# Mutating a minibinder against a Leuconostoc DUF806 family protein

The target was a DUF806 family protein from Leuconostoc.

Target sequence: MTITMQARALLIKLAPWANEVYPNVIPEEVQAKTDDTIILVRPAFDSLNDYGSDQFNSITNTLSIQIFYATGNELDYDVVEARLYQDLINNGYQITEIKGRLTDLDTYQDYQTFTVTKNRTLKTLLPK

Starting binder sequence: SKYEDEEEILSIEEAKELFRKLTGKEYDPRKAYTIFVEYKGRPAYAFFEVEDGNVYVTYFVKKQ

In silico complex, binder last:
Amino acid sequence: MTITMQARALLIKLAPWANEVYPNVIPEEVQAKTDDTIILVRPAFDSLNDYGSDQFNSITNTLSIQIFYATGNELDYDVVEARLYQDLINNGYQITEIKGRLTDLDTYQDYQTFTVTKNRTLKTLLPK
Amino acid sequence: SKYEDEEEILSIEEAKELFRKLTGKEYDPRKAYTIFVEYKGRPAYAFFEVEDGNVYVTYFVKKQ
């Protein structure tokens, strides 16, 4: 299971108020349904770090997470988002950027975008 | 969830062969892809992602 799919599995558990969690792309038939709350998790970029004298020792994976709230929902966005951030932190992620809630002008869905990172030691990925 | 998912782990060369068969295009292991496919006779989305030198292909198959 990839880092993206691991994050998806965790988000399904941490965000029971979301109807679906998708990696990379939201299916077309789901995009048309603005009455569901959807979380999208995408690989964003990676950074190399923890360099030794002749190679790096870890990689930081960055994922983009978007929450598309169902129109007409009764969620308290501040509460559900704060809890989600804390739960992600408790599971080894860092929250690096929270872009702020906006409203999509075409669908009238409110959405939030934020990024998370997780650092991985790469000792087992590079043969000696 | 409206989808059931199934995972297949491929080598880079196996993924190149599969991706060319499904899309007619060259697989770039540095990219994540989602393509619409047929999986075991059902419509599905196939998500391709590389980790640790392997290509993970996750099929999201719509529940009947």

All structures and binding effects described here were predicted by computation, not measured.

## Strand 3 opposite the target's Pro27 and N-terminus

Y45H on the binder: predicted binding was about flat versus the running best, at this point the starting design. Tyr45, on the binder's third strand, lay against the target's loop residue Pro27, and histidine did the same, although the binder's Tyr3 lost its own contact with that proline. A smaller aromatic ring seemed an adequate partner for Pro27. The mutation was not kept.

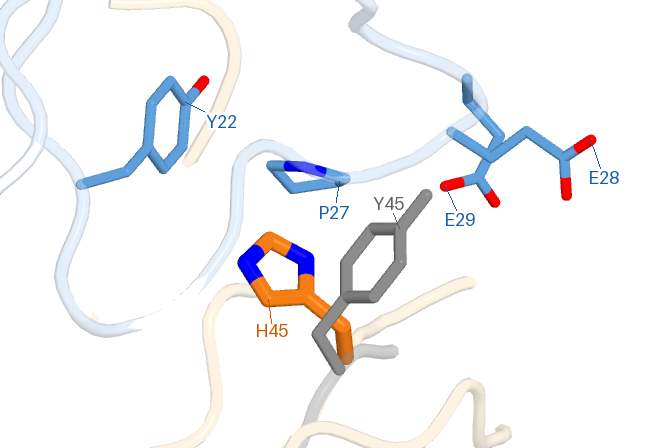
Y45H near the target's Tyr22, Pro27, Glu28 and Glu29, with the old side chain in gray, the new one in orange and target residues in blue. The close-ups each come from a single predicted structure, whose polar contacts are dashed; a bond that most other predictions lack is treated as absent in the text.

For Y45L, predicted binding deteriorated sharply relative to the running best. The complex could no longer be placed with confidence, so there were no new contacts to read. Since histidine had been tolerated and leucine was not, the target's Pro27 probably favored a flat ring over a branched hydrophobic group. Tyr45 stayed.

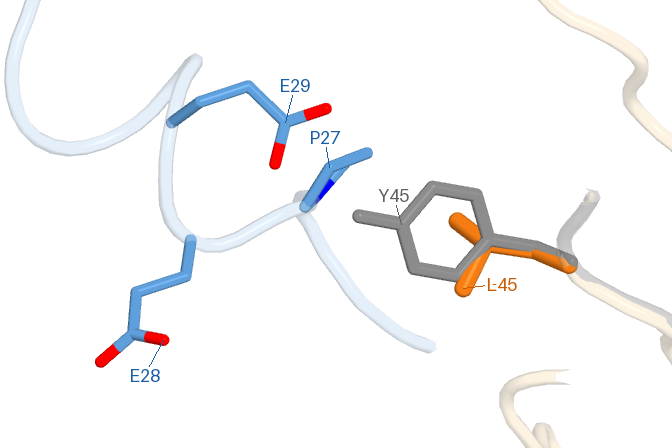
Y45L beside the target's Pro27, Glu28 and Glu29.

After E51Q, the binder was predicted to bind much more tightly. Glu51, also on strand 3, had rested on the target's Thr2, hydrogen-bonded to the backbone of its Ile3 and formed a salt bridge with its Arg120. Glutamine preserved the Thr2 and Ile3 contacts and packed against Arg120 in place of the charge pairing. Elsewhere, the binder's Thr58 met the target's Met5, while its Tyr3 left Pro27.

Losing a salt bridge does not by itself explain a gain. A neutral amide may have been cheaper to bury, or may have eased repulsion from the binder's nearby Glu49 and Asp52. This mutant became the running best.

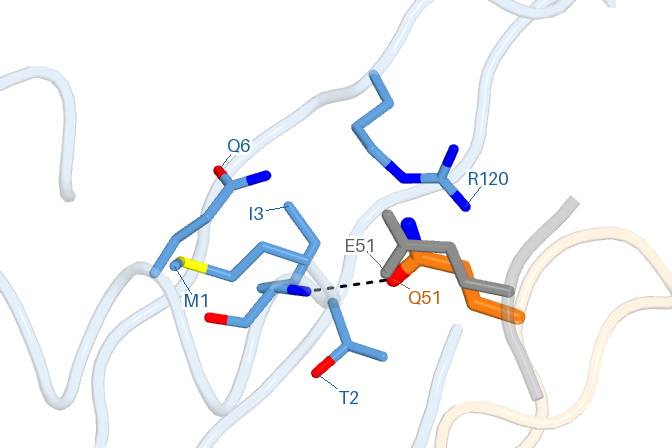
E51Q among the target's Met1, Thr2, Ile3, Gln6 and Arg120.

## The binder's sheet around the target's Asn24, Arg8 and Met1

Our model suggested that Y33M had little effect on recognition of the target. Tyr33, on the binder's second strand, only grazed the target's Asn24, and methionine came no closer to engaging it. The position appeared peripheral, and the mutation was dropped.

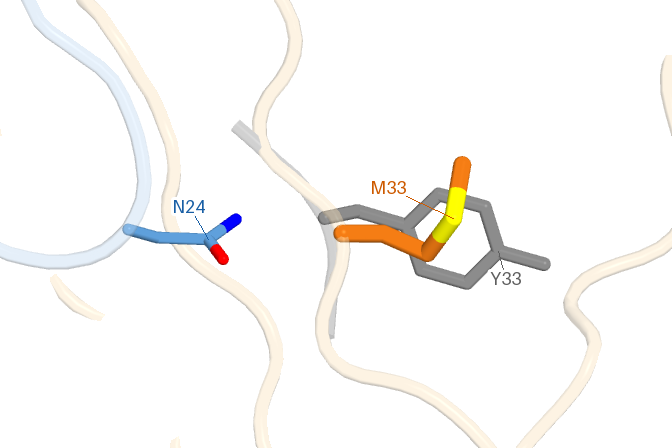
Y33M next to the target's Asn24.

T23S+F47Y+N54V on the binder: predicted binding was up versus the running best. Neither position 23, in the binder's helix, nor position 54, on strand 4, held a lasting target contact before or after. On strand 3, Phe47 had covered the target's Thr4, Met5, Pro23 and Asn24, and tyrosine covered the same patch except for Thr4. The binder's Tyr45 also gained a hydrogen bond to the target's Glu29.

F47Y was the only mutation at the interface, but the others could have acted through the binder's fold, so none could be credited alone. All three were carried forward.

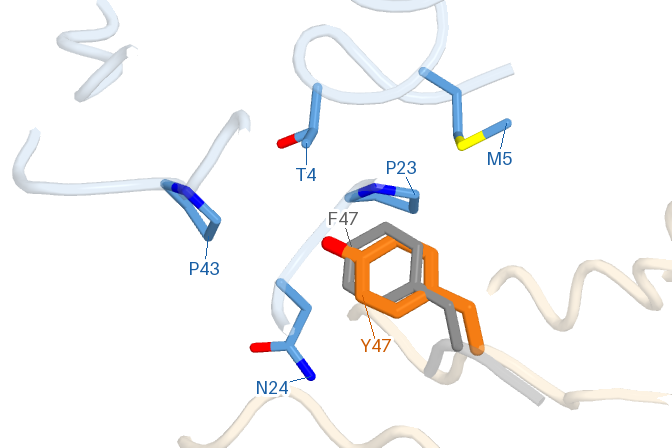
F47Y against the target's Thr4, Met5, Pro23, Asn24 and Pro43.

For D5F, predicted binding fell far below that of the running best. Asp5, on the binder's first strand, had formed a salt bridge with the target's Arg8 in the starting design, though by now it only brushed Arg8 and Met5. Phenylalanine found no stable partner, and the binder's Glu7 lost a hydrogen bond to the backbone of the target's Met1. The aspartate's charge may have mattered even at a distance from the arginine. Asp5 was retained.

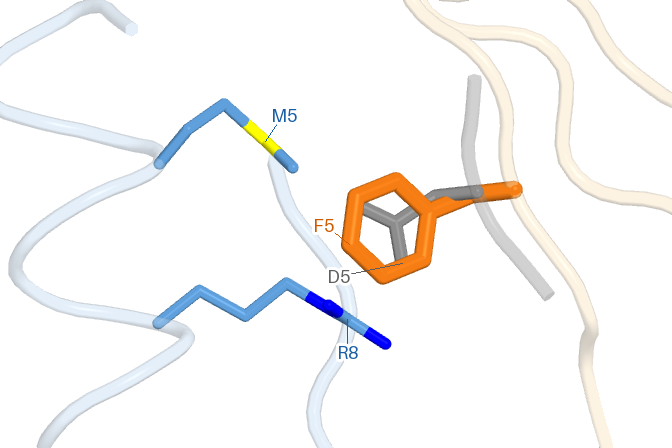
D5F near the target's Met5 and Arg8.

After E7D+Y33V+Q51M, the binder was expected to bind more loosely. Asp7, shorter than glutamate, no longer reached the backbone of the target's Met1. Val33 remained as marginal to the target's Asn24 as tyrosine had been. Met51 still lay on the target's Thr2 but gave up both the Arg120 packing and the hydrogen bond to Ile3. The binder's Tyr3 returned to the target's Pro27.

The lost backbone hydrogen bonds were plausible causes, although their shares could not be separated. The running best was unchanged.

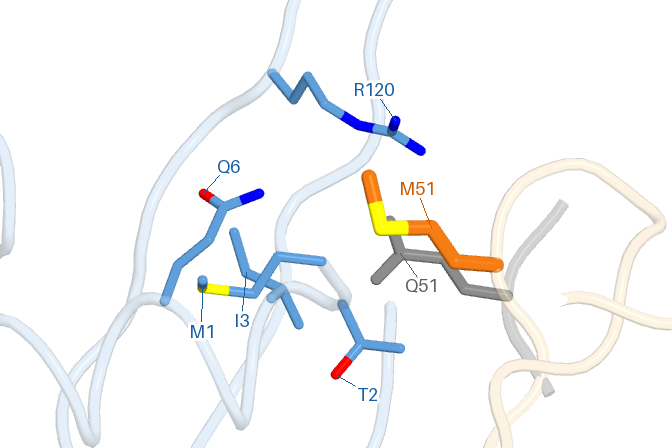
Q51M with the target's Met1, Thr2, Ile3, Gln6 and Arg120.

## The binder's N-terminus and the target's Glu20 to Glu29 stretch

Our model suggested that S1R+K2V+Y45Q severely hindered recognition of the target, and it gave no reliable binding pose. In the running best, the binder's Ser1 had hydrogen-bonded to the target's Arg8 and Glu20, while Lys2 lay against Glu20 and bonded to it through the backbone. The binder's Tyr45 had engaged the target's Pro27 and Glu29.

Arginine at position 1 would have put a positive charge near the target's Arg8, valine would have removed one near Glu20, and glutamine had no ring to offer Pro27. Any of these could have contributed, and none was kept.

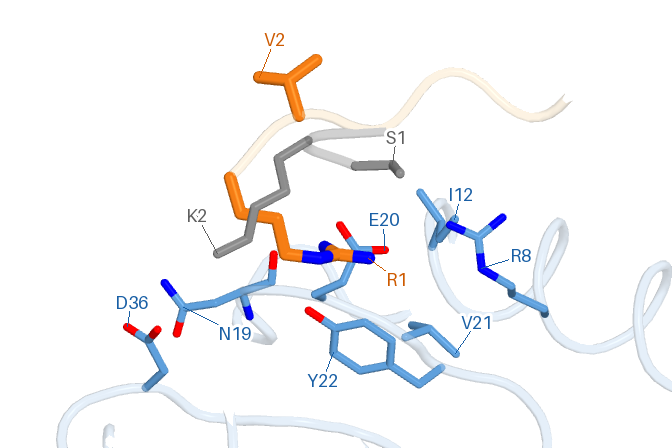
S1R and K2V, laid onto the earlier design's pose, with the target's Arg8, Ile12, Asn19, Glu20, Val21, Tyr22 and Asp36.

D5E+T34S+Y45D on the binder: predicted binding was far down versus the running best, again without a trustworthy pose. Thr34, on strand 2, had hydrogen-bonded to the target's Asn24 and packed against its Val25, and serine lacked the methyl group that probably served that packing. Aspartate at position 45 removed the ring and would have brought a negative charge toward the target's Glu29. D5E lengthened a side chain only lightly engaged with the target's Met5 and Arg8, while conserving its charge.

The result fitted the earlier losses of the ring at position 45, but did not isolate that cause. The mutant was discarded.

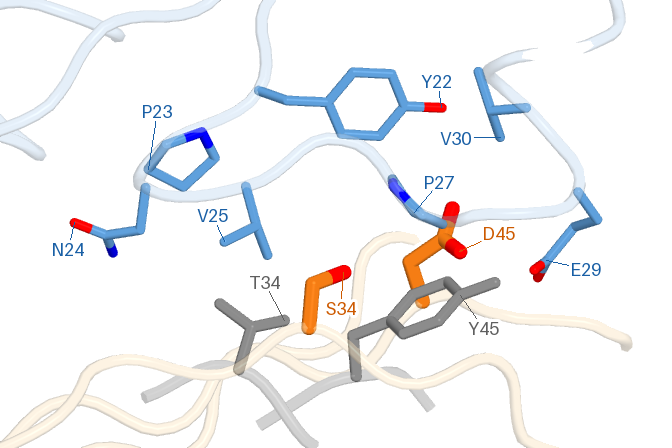
T34S and Y45D alongside the target's Tyr22, Pro23, Asn24, Val25, Pro27, Glu29 and Val30.

## Strands 3 and 4 along the target's N-terminus and first helix

For Q51F, predicted binding deteriorated steeply relative to the running best. Phenylalanine maintained contact with the target's Thr2 and Arg120 and added Met1, but could not hydrogen-bond to the Ile3 backbone. The binder's Glu7 also lost its bond to the backbone of the target's Met1. Extra nonpolar contact apparently did not repay the loss of these polar anchors, and Gln51 stayed.

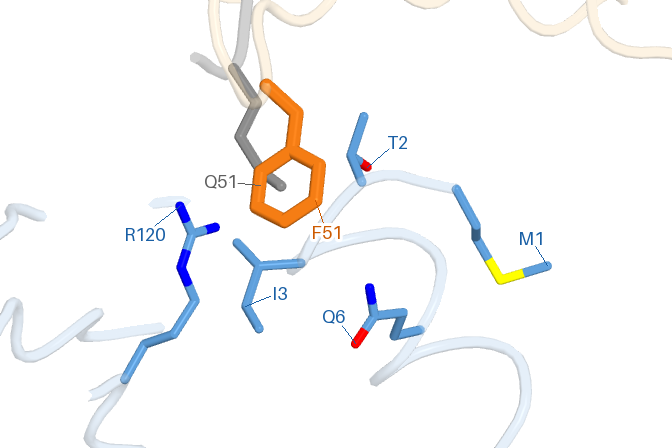
Q51F among the target's Met1, Thr2, Ile3, Gln6 and Arg120.

After F60M, the binder was predicted to bind more tightly. Phe60, on strand 4, had packed against the target's Met5, Arg8 and Pro23. Methionine kept Arg8 and Pro23 and exchanged Met5 for Tyr22, while the binder's Tyr47 picked up the target's Thr4. A slimmer, flexible side chain may have fitted better between the target's helix and strand, letting the neighboring ring settle. This mutant became the running best.

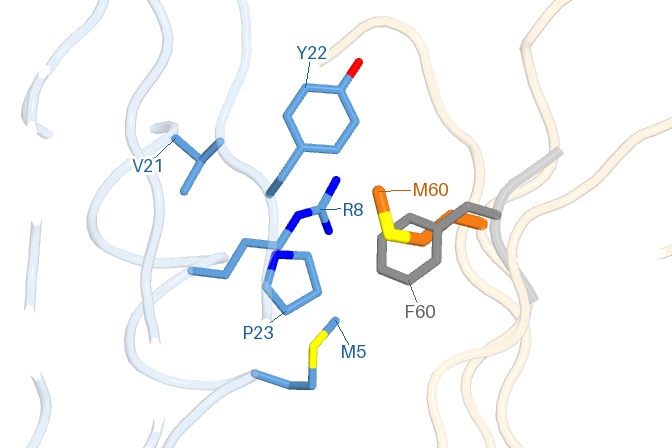
F60M with the target's Met5, Arg8, Val21, Tyr22 and Pro23.

Our model suggested that Q51I greatly hindered recognition of the target. Isoleucine touched only the target's Thr2, forfeiting the Ile3 hydrogen bond and the Arg120 packing. The losses spread: the binder's Tyr47 left the target's Thr4, its Tyr56 left Met1, and its Asp52 lost a salt bridge with Arg120. As with methionine and phenylalanine, a nonpolar side chain could not satisfy the target's backbone here. The mutation was not kept.

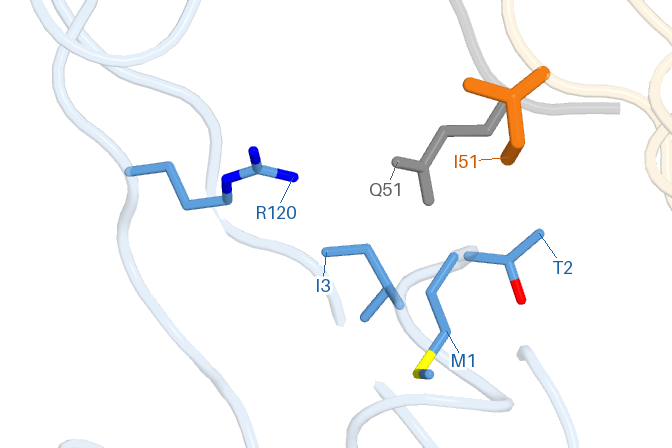
Q51I near the target's Met1, Thr2, Ile3 and Arg120.

E49N on the binder: predicted binding was sharply down versus the running best. Glu49, on strand 3, had hydrogen-bonded to the target's Thr2 and Thr4 and packed against Thr2. Asparagine made only glancing contact with those threonines and Pro43. A carboxylate is a good acceptor for hydroxyls and backbone amides at the start of a helix, and the shorter, neutral side chain probably lacked the reach, the charge or both. Glu49 was retained.

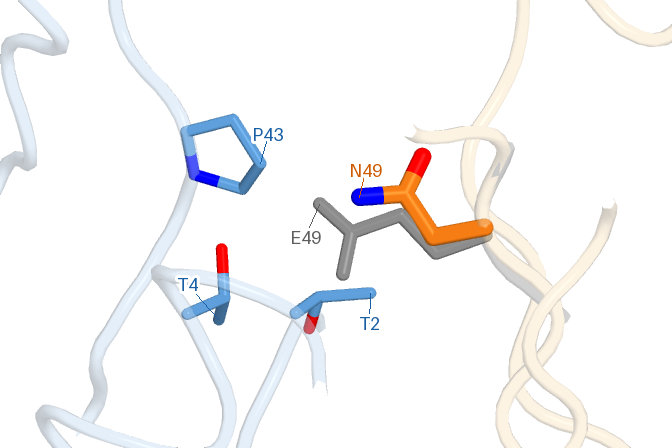
E49N facing the target's Thr2, Thr4 and Pro43.

For E7L+E49W+M60F, predicted binding dropped far below that of the running best, and no convincing pose emerged. Leucine could not have reproduced Glu7's hydrogen bond to the backbone of the target's Met1, and tryptophan put a bulky ring where Glu49 had bonded to the target's Thr2 and Thr4. M60F reversed the earlier gain beside the target's Arg8, Tyr22 and Pro23. Because designs with Phe60 had docked before, the loss of the glutamates was the likelier cause of the collapse. None of these mutations was carried forward.

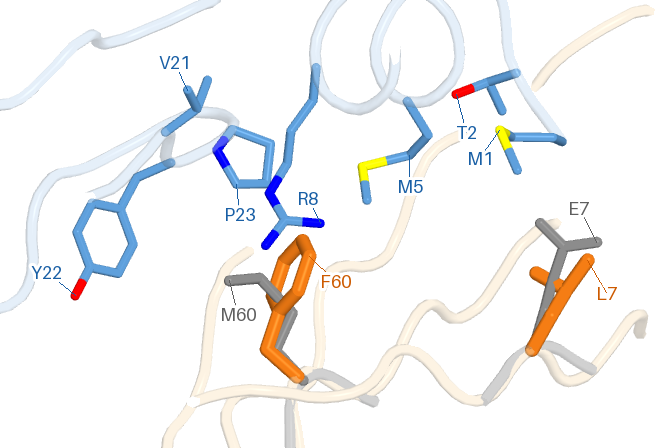
M60F and E7L, laid onto the earlier design's pose, with the target's Met1, Thr2, Met5, Arg8, Val21, Tyr22 and Pro23.

After Y47D, the binder was expected to bind more loosely. Tyr47 had spanned the target's Thr4, Met5, Pro23 and Asn24, whereas aspartate packed only on Pro23 and hydrogen-bonded to Asn24. The binder's Thr34 lost its hold on the target's Asn24 and Val25, and its Ser1 no longer bonded to Arg8. New packing by the binder's Ala32 and Tyr45, on the target's Asn24 and Glu29 respectively, did not compensate. This largely nonpolar patch seemed to need a broad ring, so Tyr47 stayed.

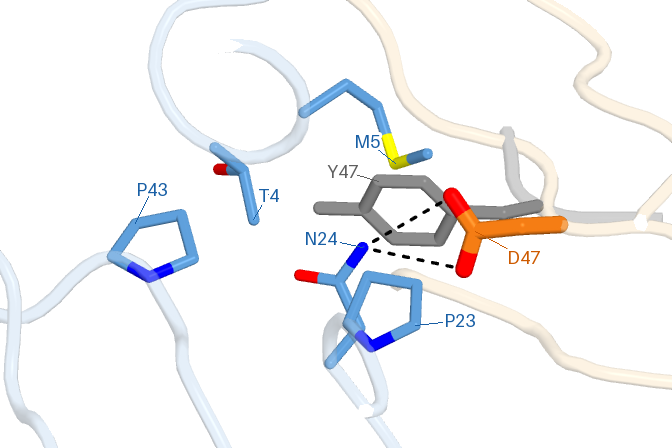
Y47D against the target's Thr4, Met5, Pro23, Asn24 and Pro43.

Our model suggested that S1T+E49N+Y56F strongly hindered recognition of the target. The binder's Thr1 kept serine's contacts with the target's Ile12 and Glu20 but lost the hydrogen bond to Arg8. Asn49 again only skimmed the target's Thr2, Thr4 and Pro43. On strand 4, Phe56 covered the target's Met1 and Thr2 as tyrosine had. The binder's Lys2 packed on the target's Glu20 but came close to the like-charged Lys33.

E49N alone had produced a large predicted loss, so this result said little about its companions. The mutant was set aside.

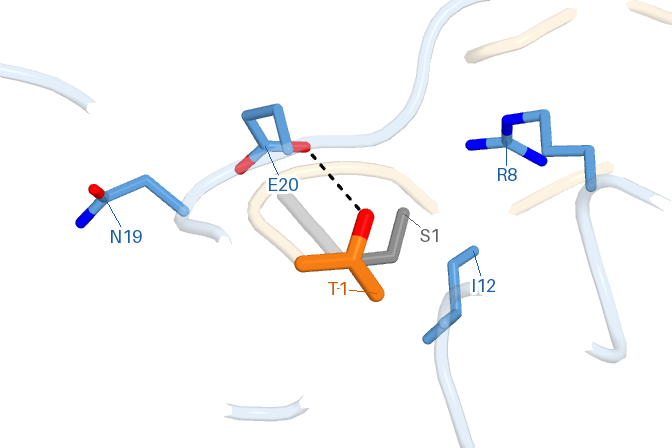
S1T beside the target's Arg8, Ile12, Asn19 and Glu20.

## The interface as a whole

The best design overall carried T23S+F47Y+E51Q+N54V+F60M. It had a confidently modelled interface and was predicted to bind far better than the starting design.

Final binder sequence: SKYEDEEEILSIEEAKELFRKLSGKEYDPRKAYTIFVEYKGRPAYAYFEVQDGVVYVTYMVKKQ

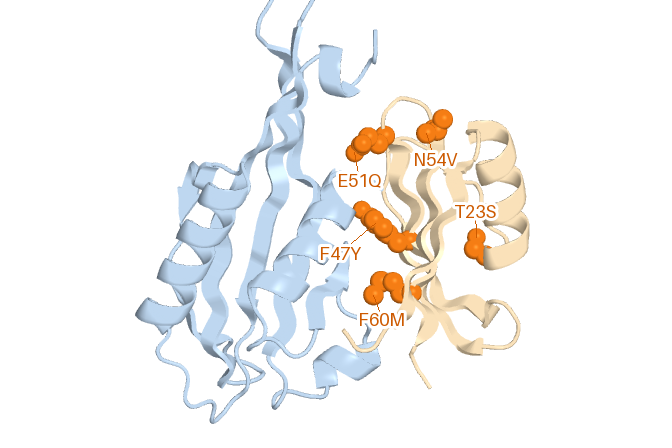
The whole final complex, with the target in pale blue, the binder in pale orange and the side chains that differ from the start as orange spheres.

The predictions favored precise polar contacts at the target's N-terminus. The clearest preferences were glutamate at binder position 49, bonding to the target's Thr2 and Thr4, and glutamine at 51, bonding to the Ile3 backbone. Around them, the binder's Glu7 bonded to the target's Met1 backbone, Tyr56 covered Met1 and Thr2, and Asp52 paired with Arg120, though these were not tested singly.

Across the target's Met5, Tyr22, Pro23 and Pro27, the predictions favored fitted packing: an aromatic ring at binder position 47, methionine over phenylalanine at 60, and tyrosine or histidine at 45. They also favored aspartate over phenylalanine at binder position 5, facing the target's Arg8. The binder's Ser1, Lys2 and Tyr3 engaged the target's Glu20, and its Thr34 held Asn24 and Val25, with their individual importance unresolved. Binder position 33 appeared permissive.

The changes to avoid, on these predictions, were nonpolar side chains at binder position 51 or a return to glutamate there, a shorter neutral residue at 49, a small acid at 47, and loss of the ring at 45.